# Recognition of the lineage-specific thermal regulator protein by a minibinder

A surface that mixes aromatic rings, prolines and basic side chains poses a chemical problem: a partner must cover nonpolar atoms without stranding the polar groups among them. The lineage-specific thermal regulator protein from Bacillota presented such a surface to a 91-residue minibinder. All structures and binding effects described here were computed, not measured.

Target sequence: MTEDMQSVVKGMQQELRRGAIALCVMSQLASPKYGYALVERLEQSGMPVEPGTLYPLLRRLEKQGLLVSEWETAGPKPRKYYAMSRDGRRVFDLLRKDWADMQTTINAMIQEGGSNGQ

Starting binder: MTRKEIKNAIFLIYDAIDELLKLPEDELMTKEEIRELLLKVAKKDNRDKTSYYYYVENALNAWLDKQPEKISVSDIISFFSKLLAEIEDMR

The two are predicted to dock like this:
Amino acid sequence: MTEDMQSVVKGMQQELRRGAIALCVMSQLASPKYGYALVERLEQSGMPVEPGTLYPLLRRLEKQGLLVSEWETAGPKPRKYYAMSRDGRRVFDLLRKDWADMQTTINAMIQEGGSNGQ
Amino acid sequence: MTRKEIKNAIFLIYDAIDELLKLPEDELMTKEEIRELLLKVAKKDNRDKTSYYYYVENALNAWLDKQPEKISVSDIISFFSKLLAEIEDMR
């Protein structure tokens, strides 16, 4: 595979991930976490997201009312923690169901296109 | 920086990101326009003569020195987001 084709594949992989990133991030915010803890958690879970993508996403979700944030002042340094709001939990539950249905549909389509003649 | 200064630096950086999020991701800004945006954001609450403002300004200028004259909004947002991660990683 040429270096140009590797770049095309990476770009397509990023497009594929973009639809799932918000769902994955929200899944980790049932309990409060600060941004850098999320970076580490997502990497450990196999869905690495750079700070340049994560922090704007957190800000958008908060402005949409799906996340809340608060300051932790008891620790050695102040940190801004995010968690799902009540509306965020409701939206997450709906999106999780939509994902399950979409997964079934996509898997069927990929099987048909890739396994014709099996 | 003190605890209060760290908190205020984080607020300032988020305010800058919020202003940039109002613009198209592929819009180009000059280095001077980016510096003026940070200053404008800081001046709203008289934060432009604080140690945490200078911390953010110095980090921005160091990054800008390595950039072309015109920089996309998405790249600027990425810079500020990485700076937030660095501040939150500090122990």

## A85R and M90H

Binder A85, in helix 4, lay against target P51 and Y55, while loop residue M90 touched target K77. The variant was predicted to bind much worse than the starting design. R85 additionally reached target Y36 and V39, but H90 found no steady partner, and binder E88 lost its backbone hydrogen bond to target R79. Crowding by arginine may have contributed.

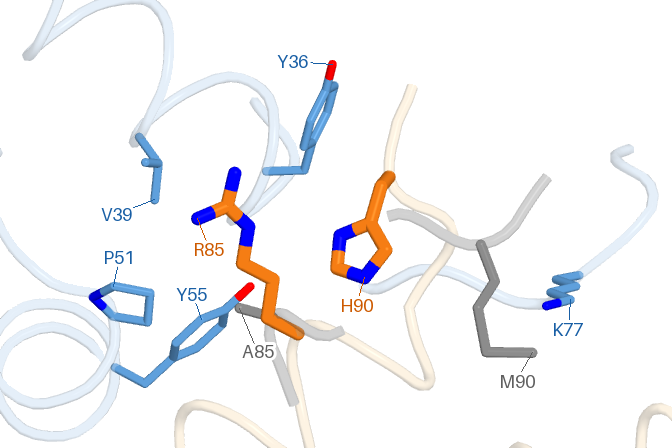
A85R and M90H near target Y36, P51, Y55 and K77, with old side chains gray, new ones orange and target residues blue. Throughout, dashed lines are the polar contacts of just the one model drawn; a bond that most other predictions lack is treated as absent in the text.

## R3Y and Y14M

In helix 1, binder R3 hydrogen-bonded to the backbone of target G75 and P76 and touched P78. Binder Y14 met target R59 and K80 and hydrogen-bonded to Y82. The modelled interaction got stronger, making this the best design so far.

Y3 lay along target P76, K77 and P78 and hydrogen-bonded to the E72 backbone. M14 kept tyrosine's packing without its hydrogen bond. Aromatic rings pair well with proline, a plausible source of the gain, although neither substitution was tested alone.

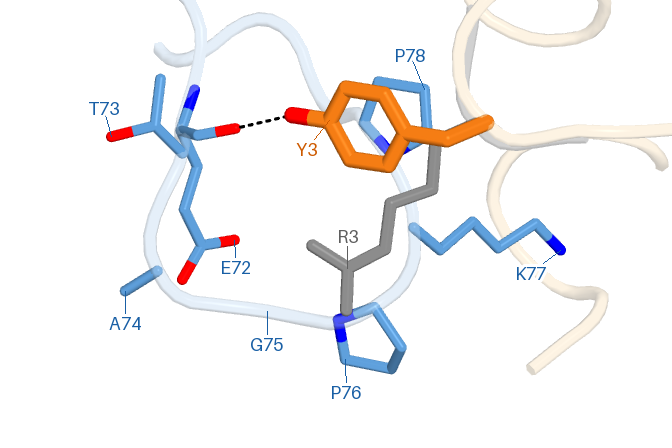
R3Y beside the target segment from E72 to P78.

## Y3K and M14Y

Lysine replaced the binder's ring on target P76 through P78, and M14, against target R59 and K80, reverted to tyrosine. The calculation strongly disfavored the pair. K3 hydrogen-bonded to the backbone of target T73 and G75 but left P76 and K77 uncovered, while Y14 did not regain its bond to target Y82. Polar contacts may have been poor compensation for ring packing.

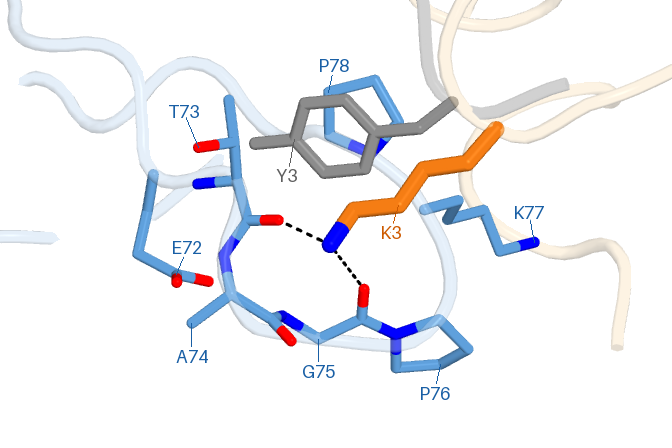
Y3K beside target residues E72 through P78.

## I6L and D89Q

Binder I6, in helix 1, touched target P78, and D89, in helix 4, touched target Y36. These substitutions were predicted to be helpful and were carried forward. Both residues kept their partners; binder I10 gained contact with target P78, and binder I87 lost a backbone hydrogen bond to target K77. These shifts did not clearly explain the gain.

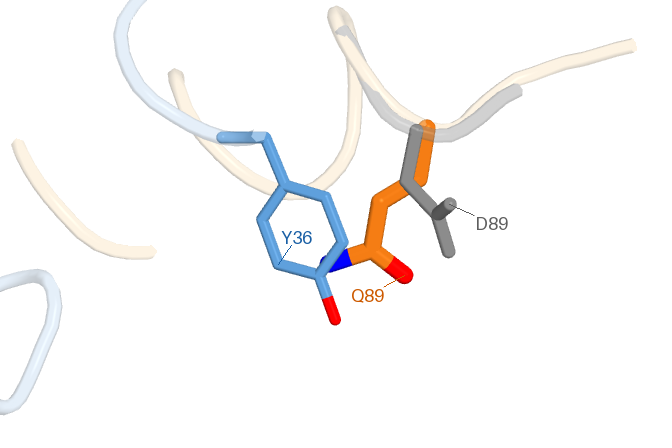
D89Q next to target Y36.

## I17L and L21A

Farther along helix 1, binder I17 rested on target P56 and R59, and L21 on target P56 and R60. The variant was predicted to bind worse than the best design so far. L17 only grazed target Y55, and A21 made no lasting contact, suggesting a cost for uncovering the proline.

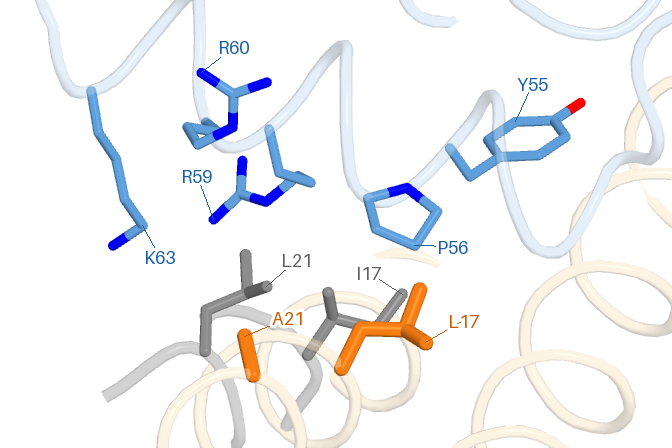
I17L and L21A near target Y55, P56, R59 and R60.

## F11E and D48P

Binder F11, in helix 1, lay against target W71, whereas loop residue D48 had no steady target contact. The pair was computed to be favorable and joined the best design so far. E11 preserved the packing and added a hydrogen bond to the tryptophan, whose indole NH suits a carboxylate. P48 remained off the interface but might have stiffened its loop.

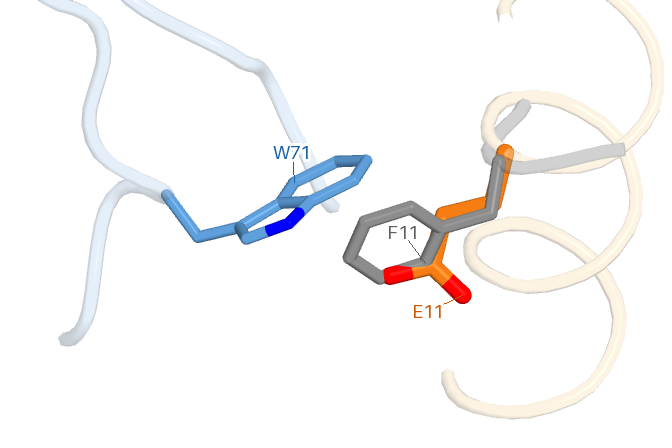
F11E beside target W71.

## M14L and E88L

Binder M14 touched target R59 and K80. In helix 4, E88 nestled against target Y34 and Y55 and hydrogen-bonded to Y55 and the backbone of G35 and Y36; its own backbone bonded to target R79. The modelled interaction became much weaker. L14 kept methionine's partners, but L88 retained only packing against target Y55, making the lost hydrogen bonds the likelier cause.

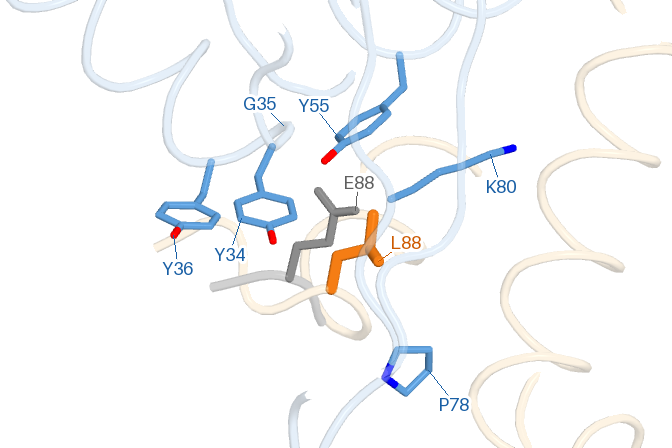
E88L among target Y34, G35, Y36 and Y55.

## D18F and E88K

Binder D18, in helix 1, formed salt bridges with target R59 and K63, while E88 held the network around target G35, Y36 and Y55. Replacing both acids was predicted to be very harmful. No reliable binding arrangement emerged, so new contacts could not be assigned. Lost charge pairing and the reversed charge at position 88 were both plausible causes.

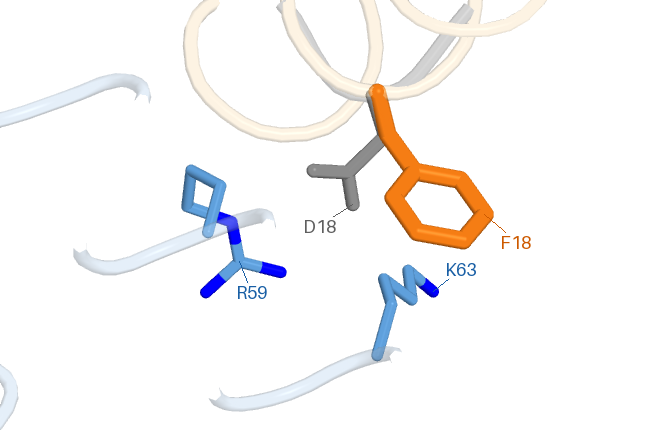
D18F near target R59 and K63, with the variant laid onto the earlier design's pose.

## D18E and A85I

Binder D18 paired with target R59 and K63, and A85 sat against target P51 and Y55. The substitutions were computed to be highly unfavorable. E18 bridged only to R59, and I85 additionally reached target Y36. Binder M14 and I17 both lost contact with target R59, suggesting that added bulk had shifted the fit.

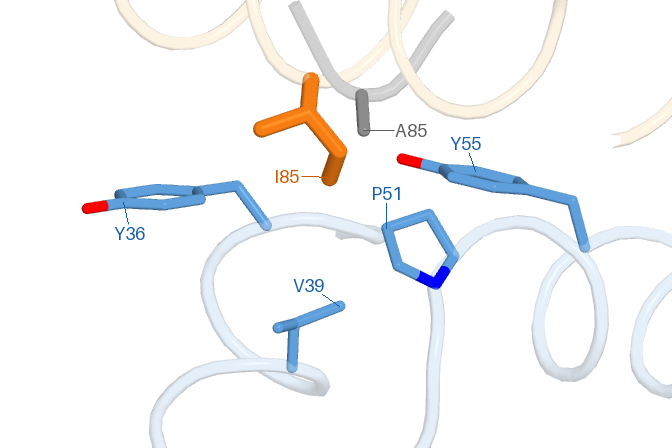
A85I among target Y36, V39, P51 and Y55.

## A85Q and E88N

Amides replaced binder A85, beside target P51, and E88, bonded to the backbone of target G35 and Y36. The modelled interaction got weaker. Both new residues hydrogen-bonded to target Y55, and the N88 backbone to target K77, but the bonds to G35 and Y36 disappeared. The shorter, neutral asparagine probably could not stand in for glutamate.

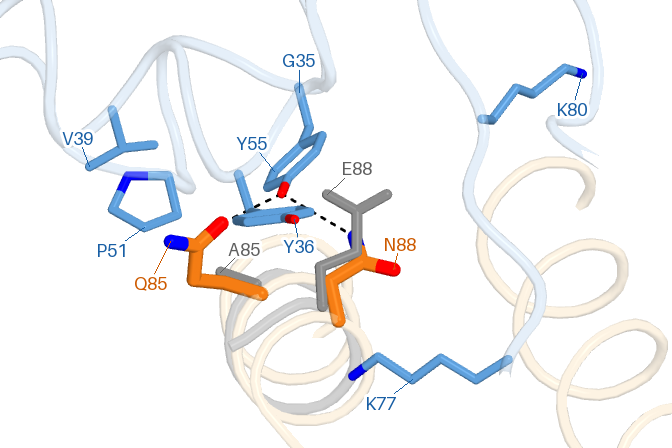
A85Q and E88N near target G35, Y36, P51, Y55 and K77.

## S78N and S81H

In helix 4, binder S78 brushed target G52, and S81 lay against target G52 and Y55. The variant was strongly disfavored by the calculation, which could not place it on the target with confidence. Glycine lets helices approach closely, so there may have been no room for larger side chains.

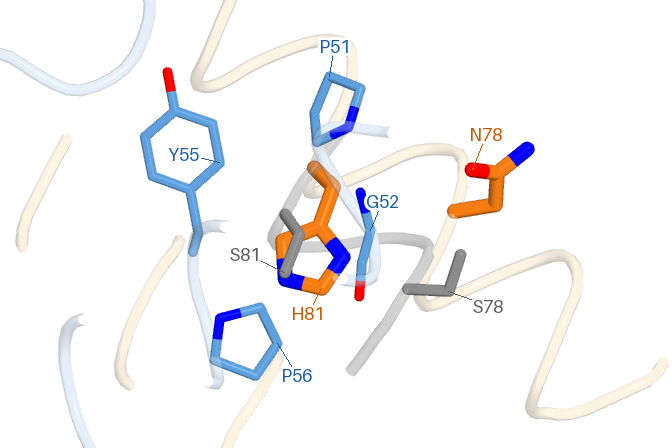
S78N and S81H near target P51, G52, Y55 and P56.

## E11R and I17L

Binder E11 hydrogen-bonded to target W71, and I17 touched target P56 and R59. The pair was predicted to be roughly neutral and was not adopted. R11 touched the tryptophan without a hydrogen bond, and L17 kept only R59. This tolerance hinted that L21A had caused the loss seen earlier alongside I17L, although compensation by R11 remained possible.

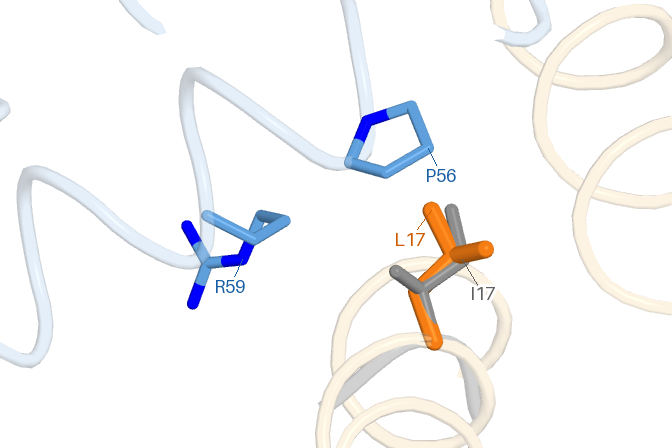
I17L beside target P56 and R59.

## K7M and E88Y

Binder K7, in helix 1, spanned target W71 and P78, while E88 bonded to target G35, Y36 and Y55. Predicted binding was far worse. M7 kept lysine's contacts. Y88 leaned on target Y55 and R79 and made a backbone hydrogen bond to K77, apparently a poor exchange for the carboxylate's network.

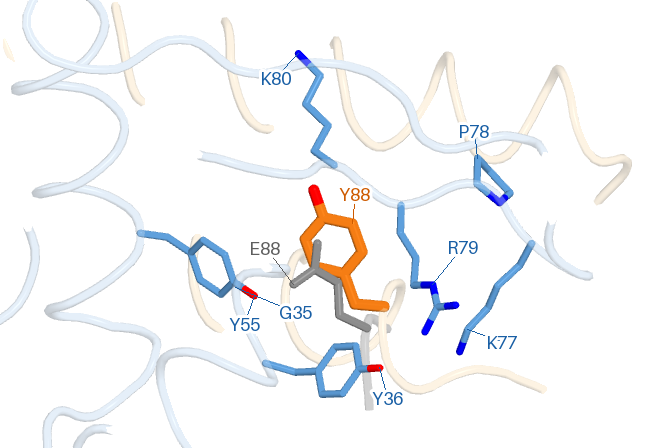
E88Y among target G35, Y36, Y55, K77 and R79.

## E11Y and L21Y

Tyrosines replaced binder E11, bonded to target W71, and L21, resting on target P56. The modelled interaction weakened sharply. Both positions kept those contacts, but binder I17, I77 and S81 lost touch with target R59, P56 and G52, respectively. One or both rings may have pushed the surfaces apart.

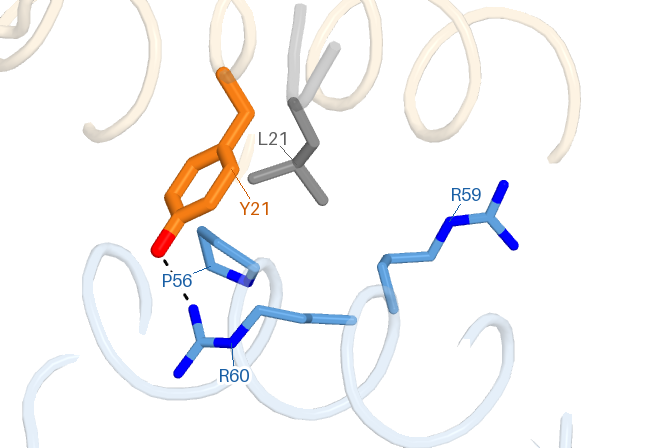
L21Y near target P56, R59 and R60.

## E88M and Q89I

Binder E88 hydrogen-bonded to target G35, Y36 and Y55, and Q89 touched target Y36. The calculation heavily disfavored the variant. I89 kept its partner, while M88 met target Y55 and K80 without any hydrogen bonds, probably leaving the target's backbone donors unsatisfied.

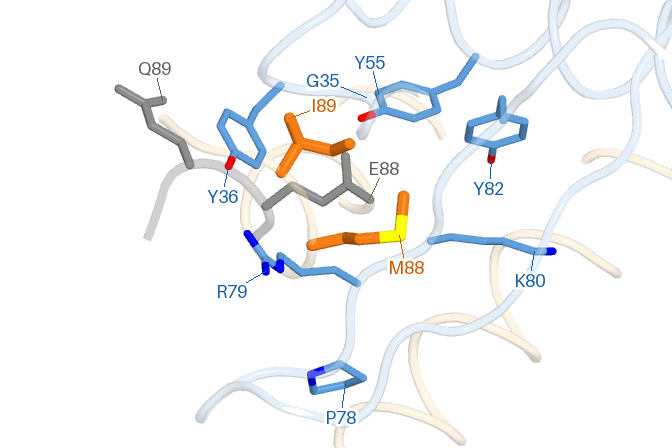
E88M and Q89I near target G35, Y36, Y55 and K80.

## L21F and L84V

Binder L21 covered target P56, and L84, in helix 4, met target Y55. The pair was predicted to be harmful. F21 additionally reached target R59 and R60, and V84 still touched Y55, but binder E11 lost its hydrogen bond to target W71, and binder M14 and I17 lost some packing. The altered side-chain sizes may have unseated helix 1.

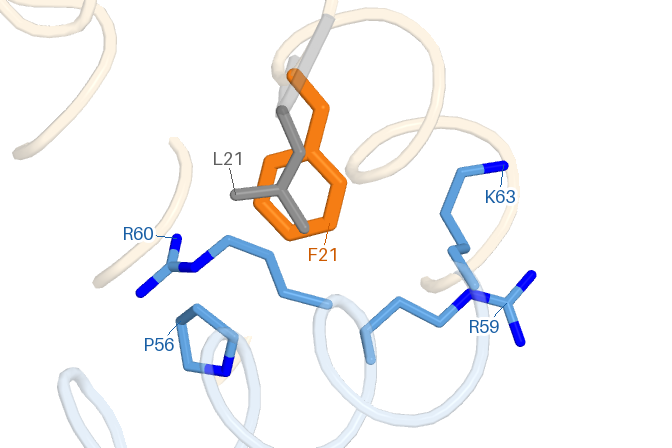
L21F among target P56, R59, R60 and K63.

## The final design and what the target wants

The best design overall carried R3Y, I6L, F11E, Y14M, D48P and D89Q. It had a confidently modelled interface and was predicted to bind far better than the start.

Final binder: MTYKELKNAIELIMDAIDELLKLPEDELMTKEEIRELLLKVAKKDNRPKTSYYYYVENALNAWLDKQPEKISVSDIISFFSKLLAEIEQMR

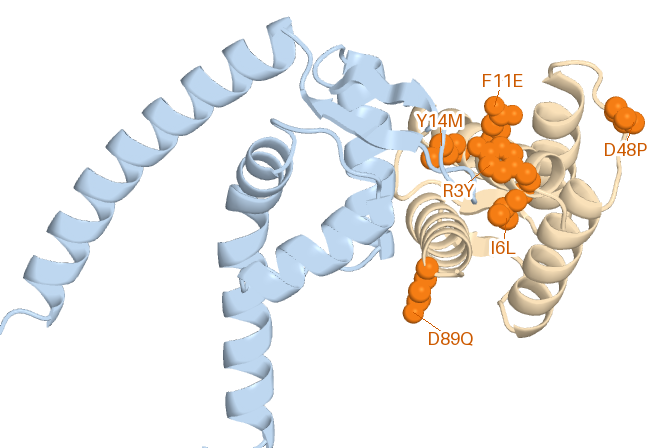
The final complex, with the target pale blue, the binder pale orange and substituted side chains as orange spheres.

Helices 1 and 4 carried the interface, and because substitutions came in pairs, individual preferences remained inferences. The predictions most consistently favored glutamate at binder position 88, hydrogen-bonded to target Y55 and the backbone of G35 and Y36. Every variant replacing it, whether with a nonpolar, aromatic, amide or basic side chain, was disfavored. Nearby, the calculation favored small residues at binder positions 78, 81 and 85 facing target P51, G52 and Y55, with leucine at 84 and glutamine at 89.

Along helix 1, the predictions favored tyrosine at position 3 and leucine at 6 against the target's proline-containing loop, methionine at 14 against target R59 and K80, and aspartate at 18 pairing with target R59 and K63. Binder position 11 accepted glutamate or arginine beside target W71. Medium-sized aliphatic residues suited binder positions 17 and 21 near target P56, whereas variants with alanine or an aromatic ring at 21 were predicted to bind worse.